# Antibody Fv variants against proteasome assembly chaperone 3

Target, proteasome assembly chaperone 3: MNANDKLQAQKQTCTISASFGSDNIDFHSISFTDKLILNIMVNGAMDASFDIPLLTLSTINRSIQQEDSLGPEPVVLMGDPNNLKAQLIASQVGKVVSQLREPRNVILSISSRWFGKADGIAEGDFEKLMFVLQNVKTLLD

Starting Fv, with heavy (HC) and light (LC) chains each numbered sequentially: VH: QVQLVQSGAEVKKPGASVKVSCKASGYLSEYDSIHWVRQAPGQGLEWMGYIYPGDGLTKYNEKFKGKATMTSDTSASTAYMELSSLRSDDTAVYYCARGNFGYNLVLDYWGQGTTVTVSS VL: DIVMTQSPSTLSASVGDRVTITCKASQSILFRLAWYQQKPGKAPKLLISDASTLRSGVPSRFSGSGSGTEFTLTISSLQPDDFATYFCQQAFSLPSTFGQGTKLEIK

Co-folded model of the target and the binder:
């Protein structure tokens, strides 16, 4: 990162930290004109990344499927492409971003292993999702 | 599309128990949850809790812990709620409703409701 | 628990009127507000999720707005089928909570 990029990132970057039980979660964003980098680290770790094409979806429109129940479909960049729970989480994060910001593509990184087992719902997954969404709002608001 | 069909109305005496069923027609994914919502006569809606039928995971509104027990039978696509030690102020309509992990607490399909009347 | 307060509790209006129902949360709930319509003897029906997203099949005269703590449901031109009770719900934190309801009556 050169000095000019660092200065620009500081003006359009945000970082917050919060605890969930004994876990420390860091939320970090870098805003560009047509892209948002969003990192959600749990105890300093991330293991999955997604491209969430909010700008493209906004252009195509949410068409006749107004009951699009899950939000925008992410493209897996890193991690297990068969982890549907992580993709649902990414879709929900993207939906919150789209309601807070002008449309832009989002590169999201998260800790998928923090959400319990890779398939199905584990104890506390719902509460963890709500915690993430609240803090994404706080970060980007 | 999903339909939720609940068991029929129940009349119970104080101290008894009642078990209400909620059967889903159509497909429920492992990420779908069944929520229970109470509506006392002439009153508003109270969220009681949810169950994920696939994993059996539950969350209760603290107000109803000890009163309500939520279970499921995944092979039958049916959720159950049992109310114990019934009192007259448990008289209400009890709804089941579908949520999804991606929707969080939003309830997009509702059962028709089950009226439970508790009287001596 | 997050307290959801609706106003008014009862609203009298005529067919063709524009009506607005307000829902206030005791703390921020993001956009995680849903609106439901309930007719006598029937289950609630989801109209709007995430404050402003209209469910498929719901007439376009219904709209929602707001974020944070203040939210509105608007019916732009009231129809006979719209006389019902309306509830808001915060779908943000446990336990989920509903407003007390707004009864929309024919004038």

All structures and changes in binding were predicted by computation, and none was checked by measurement.

## CDR-L2, CDR-H2 and CDR-L3

With LC S56Y, the first step, predicted binding held steady. The serine in CDR-L2 had rested against target E67, whereas the tyrosine lay against neighboring Q66. Trading one loop contact for another apparently gained nothing, and the starting design remained the incumbent.

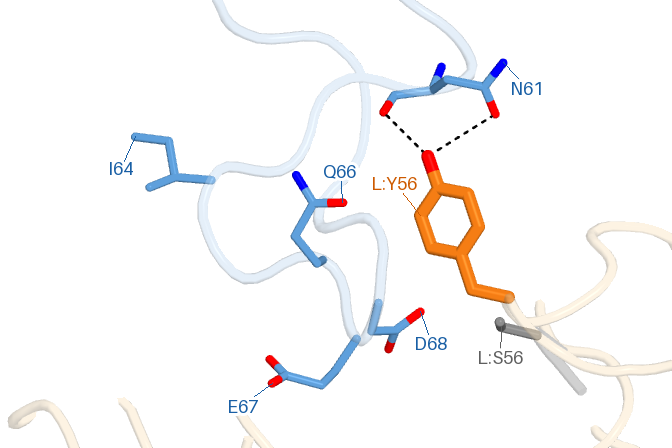
LC S56Y near target Q66, E67 and D68, with the old side chain gray, the new one orange and target residues blue. Only one of the repeated predictions is pictured each time, with dashes for its possible hydrogen bonds; the text counts only contacts that most of the models share.

When HC L57Q and LC L94V were modeled together, the complex was destabilized, and neither was kept. HC L57 had packed against target I121 and E123. The glutamine still met E123 and hydrogen-bonded to the I121 backbone, but HC D55 lost its own bond to that backbone. LC V94 touched target F126, as the leucine had. Reduced nonpolar surface at either site may have been the cost.

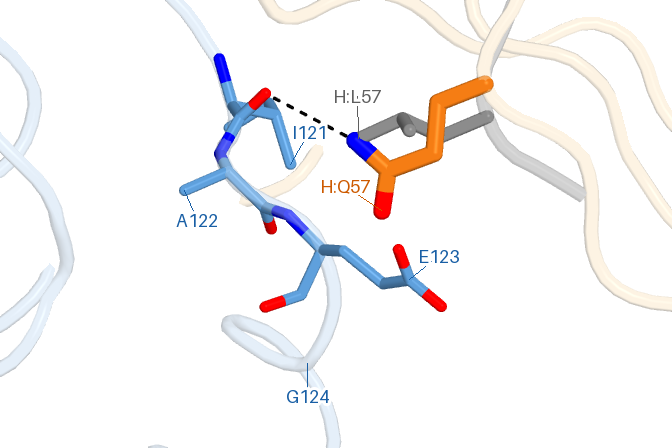
HC L57Q beside target I121, A122 and E123.

## CDR-H1 and CDR-L1

In the prediction, HC Y31I with LC L30E rendered the binder far less sticky toward the target, and both were dropped. HC Y31 had bridged target helix residues L84, K85 and L88 and loop residues G120 and I121, while LC L30 had leaned on target L133, Q134 and K137. The variant could not be placed reliably, so its contacts were unknown. Losing a broad ring or putting a charge beside target L133 could each have been responsible.

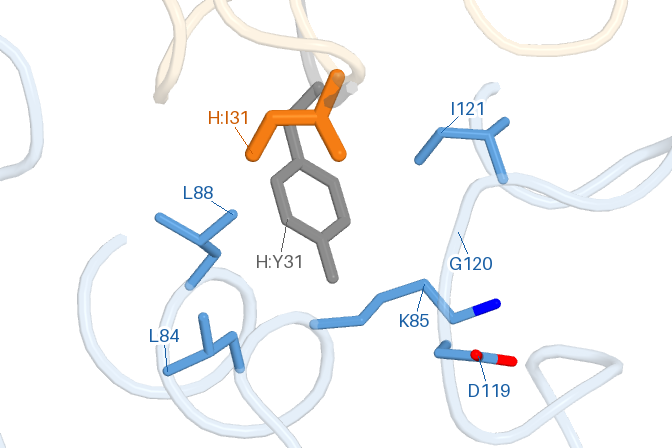
HC Y31I laid onto the earlier design's pose, near target L84, K85, L88 and I121.

## CDR-H3 and the surrounding loops

With HC G102Y and HC Y103Q, computed binding stayed about level, and the incumbent stood. HC residue 102 kept its hydrogen bond to target Q92, made through the binder's backbone. HC Y103 had packed against target S69 and L70, whereas the glutamine only grazed S69 and K95. HC D55 also lost its bond to target I121, and HC F101 its contact with target K85. The contacts did not explain why these losses were tolerated.

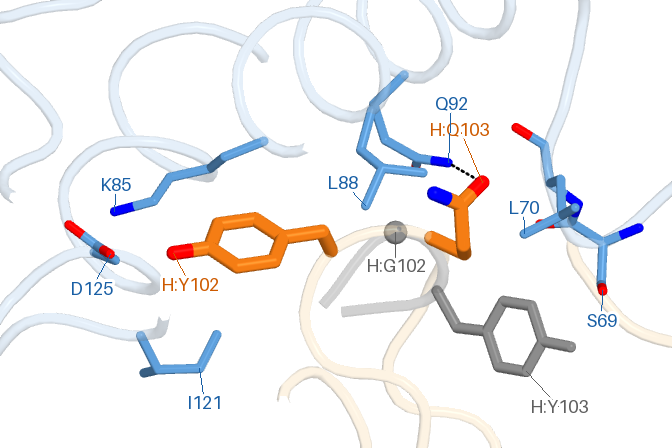
HC G102Y and HC Y103Q among target S69, L70, L88 and Q92.

When HC E30A and HC G102L were modeled, the complex was stabilized, and this variant became the incumbent. In place of the glycine's backbone bond to target Q92, the leucine packed against target D125 and L129. The alanine skimmed target G120 and I121, as the glutamate had, but no longer reached D119. Added hydrophobic burial, removal of a negative charge near target D119, or both may have helped. The gain came although HC D55 lost its bond to target I121 and HC F101 left target L88.

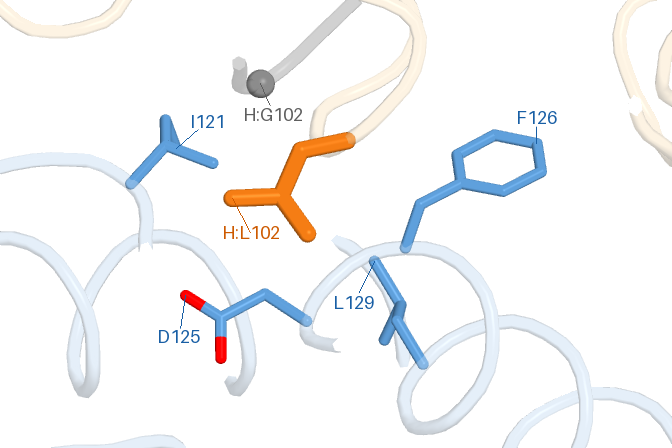
HC G102L near target D125, F126 and L129, with the old binder laid onto the new pose.

As computed, LC S56H with LC L94Y left the binder no more or less sticky, and neither was retained. The histidine brushed target E67, where the serine now had no steady partner. The tyrosine kept the leucine's contact with target F126 and extended to E127, suggesting that leucine already supplied the useful surface there.

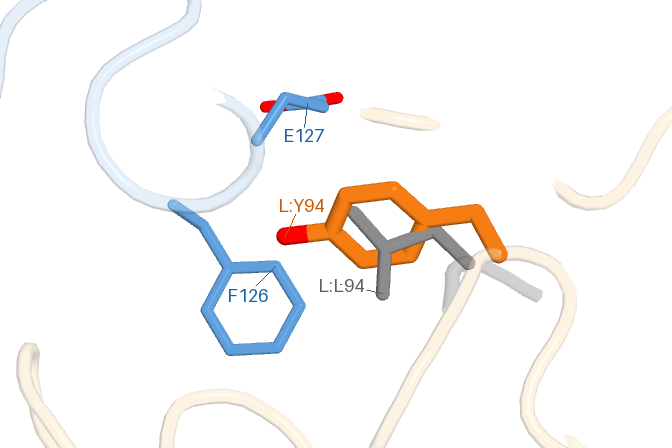
LC L94Y beside target F126 and E127.

With HC Y103S alone, predicted binding weakened sharply, so the incumbent stayed. The tyrosine had by now settled against target L88, and the serine found no lasting contact. A new salt bridge from HC K59 to target E123 and packing of HC L102 on target L70 evidently did not compensate. In this background the ring probably provided important hydrophobic cover, although its replacement by glutamine had been tolerated alongside HC G102Y.

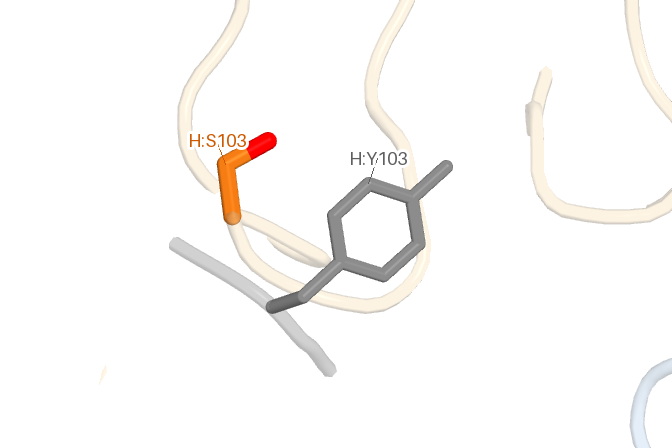
HC Y103S, with the old binder laid onto the new pose and no target residue close enough to draw.

When HC Y103S was modeled together with LC S96F, the complex was stabilized, and both substitutions entered the incumbent. HC residue 103 again gave up target L88. In CDR-L3, however, LC F96 packed against target F126, where the serine had made no steady contact. This variant differed from the preceding one only by LC S96F, so that substitution accounted for the recovery, probably by burying two aromatic rings against each other. The step did not show that HC Y103S was itself useful.

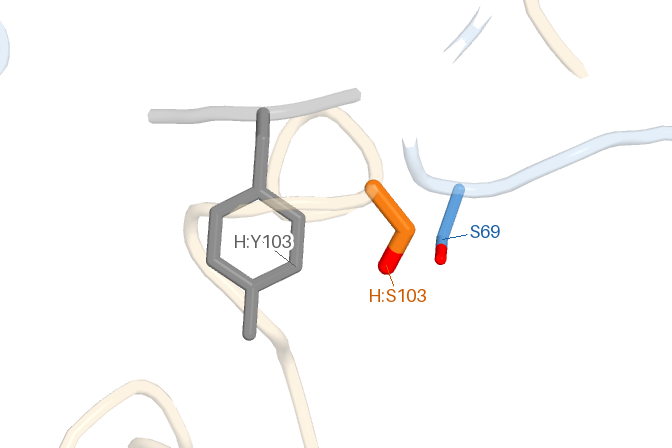
HC Y103S near target S69, with the old binder laid onto the new pose.

## The first and second CDRs of each chain

In the model, LC L54Y made the binder neither more nor less sticky and was set aside. The leucine had only grazed target Q66 and E67, and the tyrosine added an equally faint touch on D68. This polar loop seemed to offer a larger ring little to pack against.

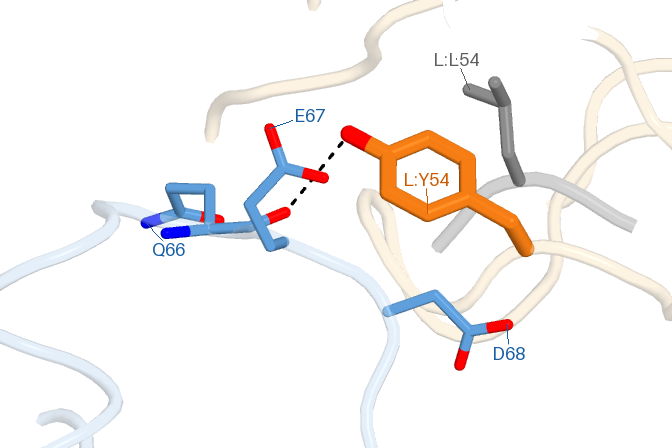
LC L54Y beside target Q66, E67 and D68.

With HC Y52M and LC F31N, predicted binding fell steeply, and the pair was discarded. HC residue 52 still met target I121, LC residue 31 still met target Q99, and LC R55 even gained a contact with target E67. The contact partners therefore did not explain the drop. One or both rings may have offered a broad, rigid face that flexible methionine or small, polar asparagine could not match.

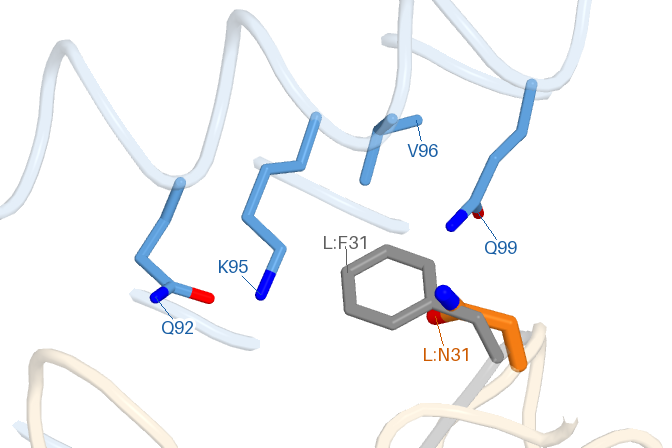
LC F31N near target K95, V96 and Q99.

When HC A30H was modeled, the complex was essentially unaffected, and alanine stayed. The histidine hydrogen-bonded to the backbone of target D119, in a loop the alanine had merely skimmed. A bond at the rim competes with water, which may be why it added so little.

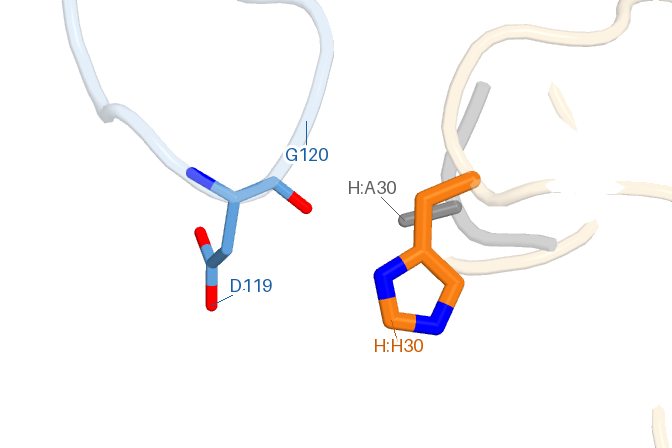
HC A30H beside target D119 and G120.

By prediction, HC L57E with LC R32L rendered the binder much less sticky, and neither was carried forward. HC L57 had covered target I121 and E123, while LC R32 had hydrogen-bonded to target Q92 and lain against M130. No dependable arrangement emerged for the variant. Repulsion between the new glutamate and target E123 was a plausible cause, but could not be separated from loss of the arginine.

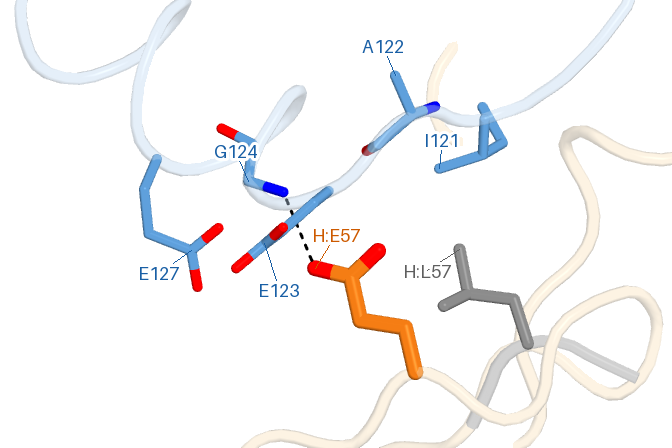
HC L57E with target I121, E123 and E127.

With LC L30I and LC S52K, computed binding held steady, leaving the incumbent in place. The isoleucine kept the leucine's contacts with target L133 and K137 but not Q134, so a similar aliphatic side chain seemed sufficient. The lysine just reached target Q66, where the serine had lacked a steady partner.

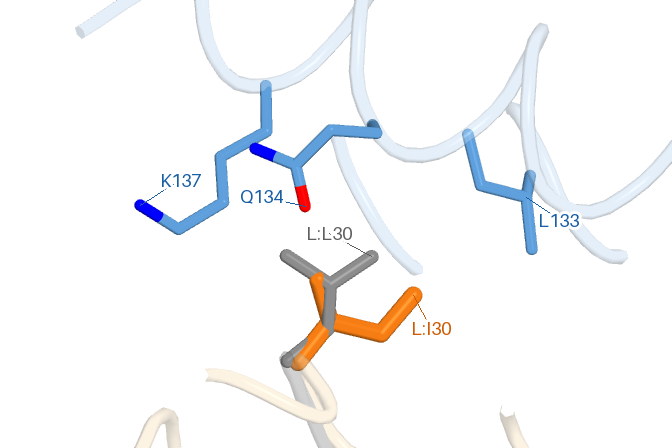
LC L30I against target L133, Q134 and K137.

## The flanks of CDR-H3

When HC G99F was modeled, the complex was stabilized, and the variant became the incumbent. The glycine had made no steady contact, whereas the phenylalanine joined the side chains packed around target F126. Elsewhere, HC L102 took over target L84 from HC Y31, and HC L105 met target Q92 as LC R32 lost its hydrogen bond there. The gain belonged to this single substitution and probably reflected fuller burial of target F126.

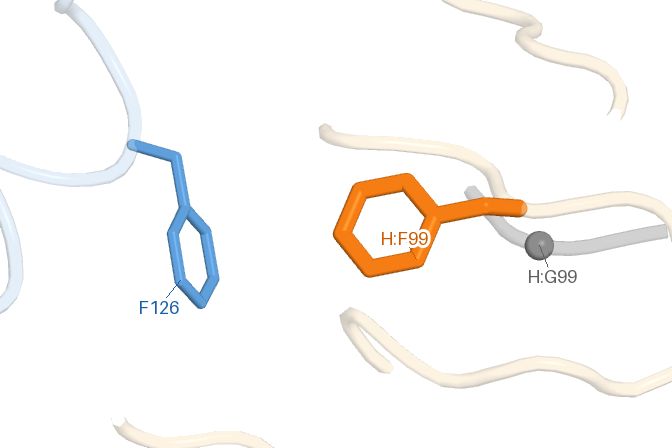
HC G99F beside target F126.

In the computation, HC N104S left the binder about as sticky as before and was not adopted. The asparagine had lightly brushed target D68 and L70, and the serine brushed only D68. Neither seemed to bear much load.

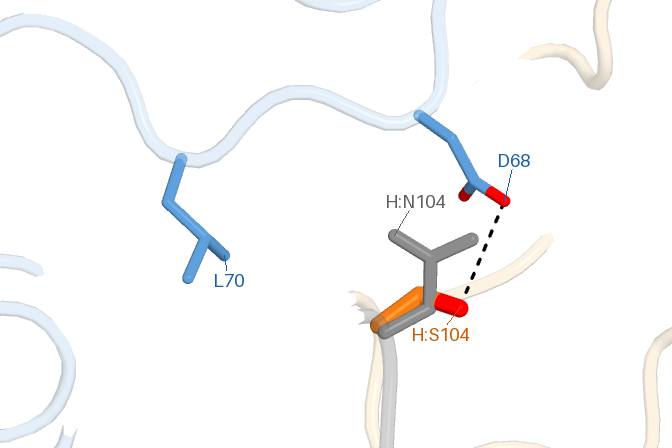
HC N104S near target D68 and L70.

## The whole interface

The best design carried HC E30A, G99F, G102L and Y103S together with LC S96F. It was predicted to bind far better than the start, and its interface was modeled with confidence.

Its sequence: VH: QVQLVQSGAEVKKPGASVKVSCKASGYLSAYDSIHWVRQAPGQGLEWMGYIYPGDGLTKYNEKFKGKATMTSDTSASTAYMELSSLRSDDTAVYYCARFNFLSNLVLDYWGQGTTVTVSS VL: DIVMTQSPSTLSASVGDRVTITCKASQSILFRLAWYQQKPGKAPKLLISDASTLRSGVPSRFSGSGSGTEFTLTISSLQPDDFATYFCQQAFSLPFTFGQGTKLEIK

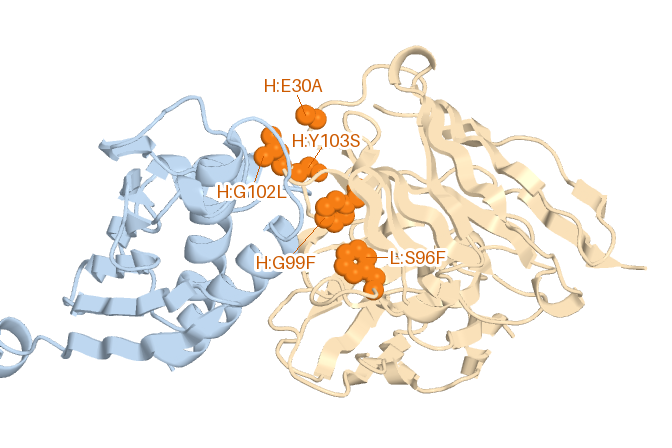
The whole final complex, with the target pale blue, the binder pale orange and side chains that differ from the start as orange spheres.

The predictions most clearly favored hydrophobic enclosure of target F126, with phenylalanines at HC 99 and LC 96 joining HC F101 and LC L94. They also favored leucine at HC 102, which ended against target L84 and L88, paired with an uncharged residue at HC 30. Salt bridges from HC D55, HC K59 and LC D50 to target K117, E127 and K95, respectively, accompanied this packing, though those positions were never varied.

On the weaker evidence of paired substitutions, the predictions favored keeping rings at HC 31 and HC 52 against target I121, and at LC 31 against target K95, V96 and Q99. The same held for leucine at HC 57, leucine or isoleucine at LC 30, and arginine at LC 32. They argued against glutamate at HC 57 or LC 30, and against shrinking HC Y103 without new packing elsewhere. Light contacts with target Q66 to D68 and an extra hydrogen bond to target D119 brought no predicted benefit.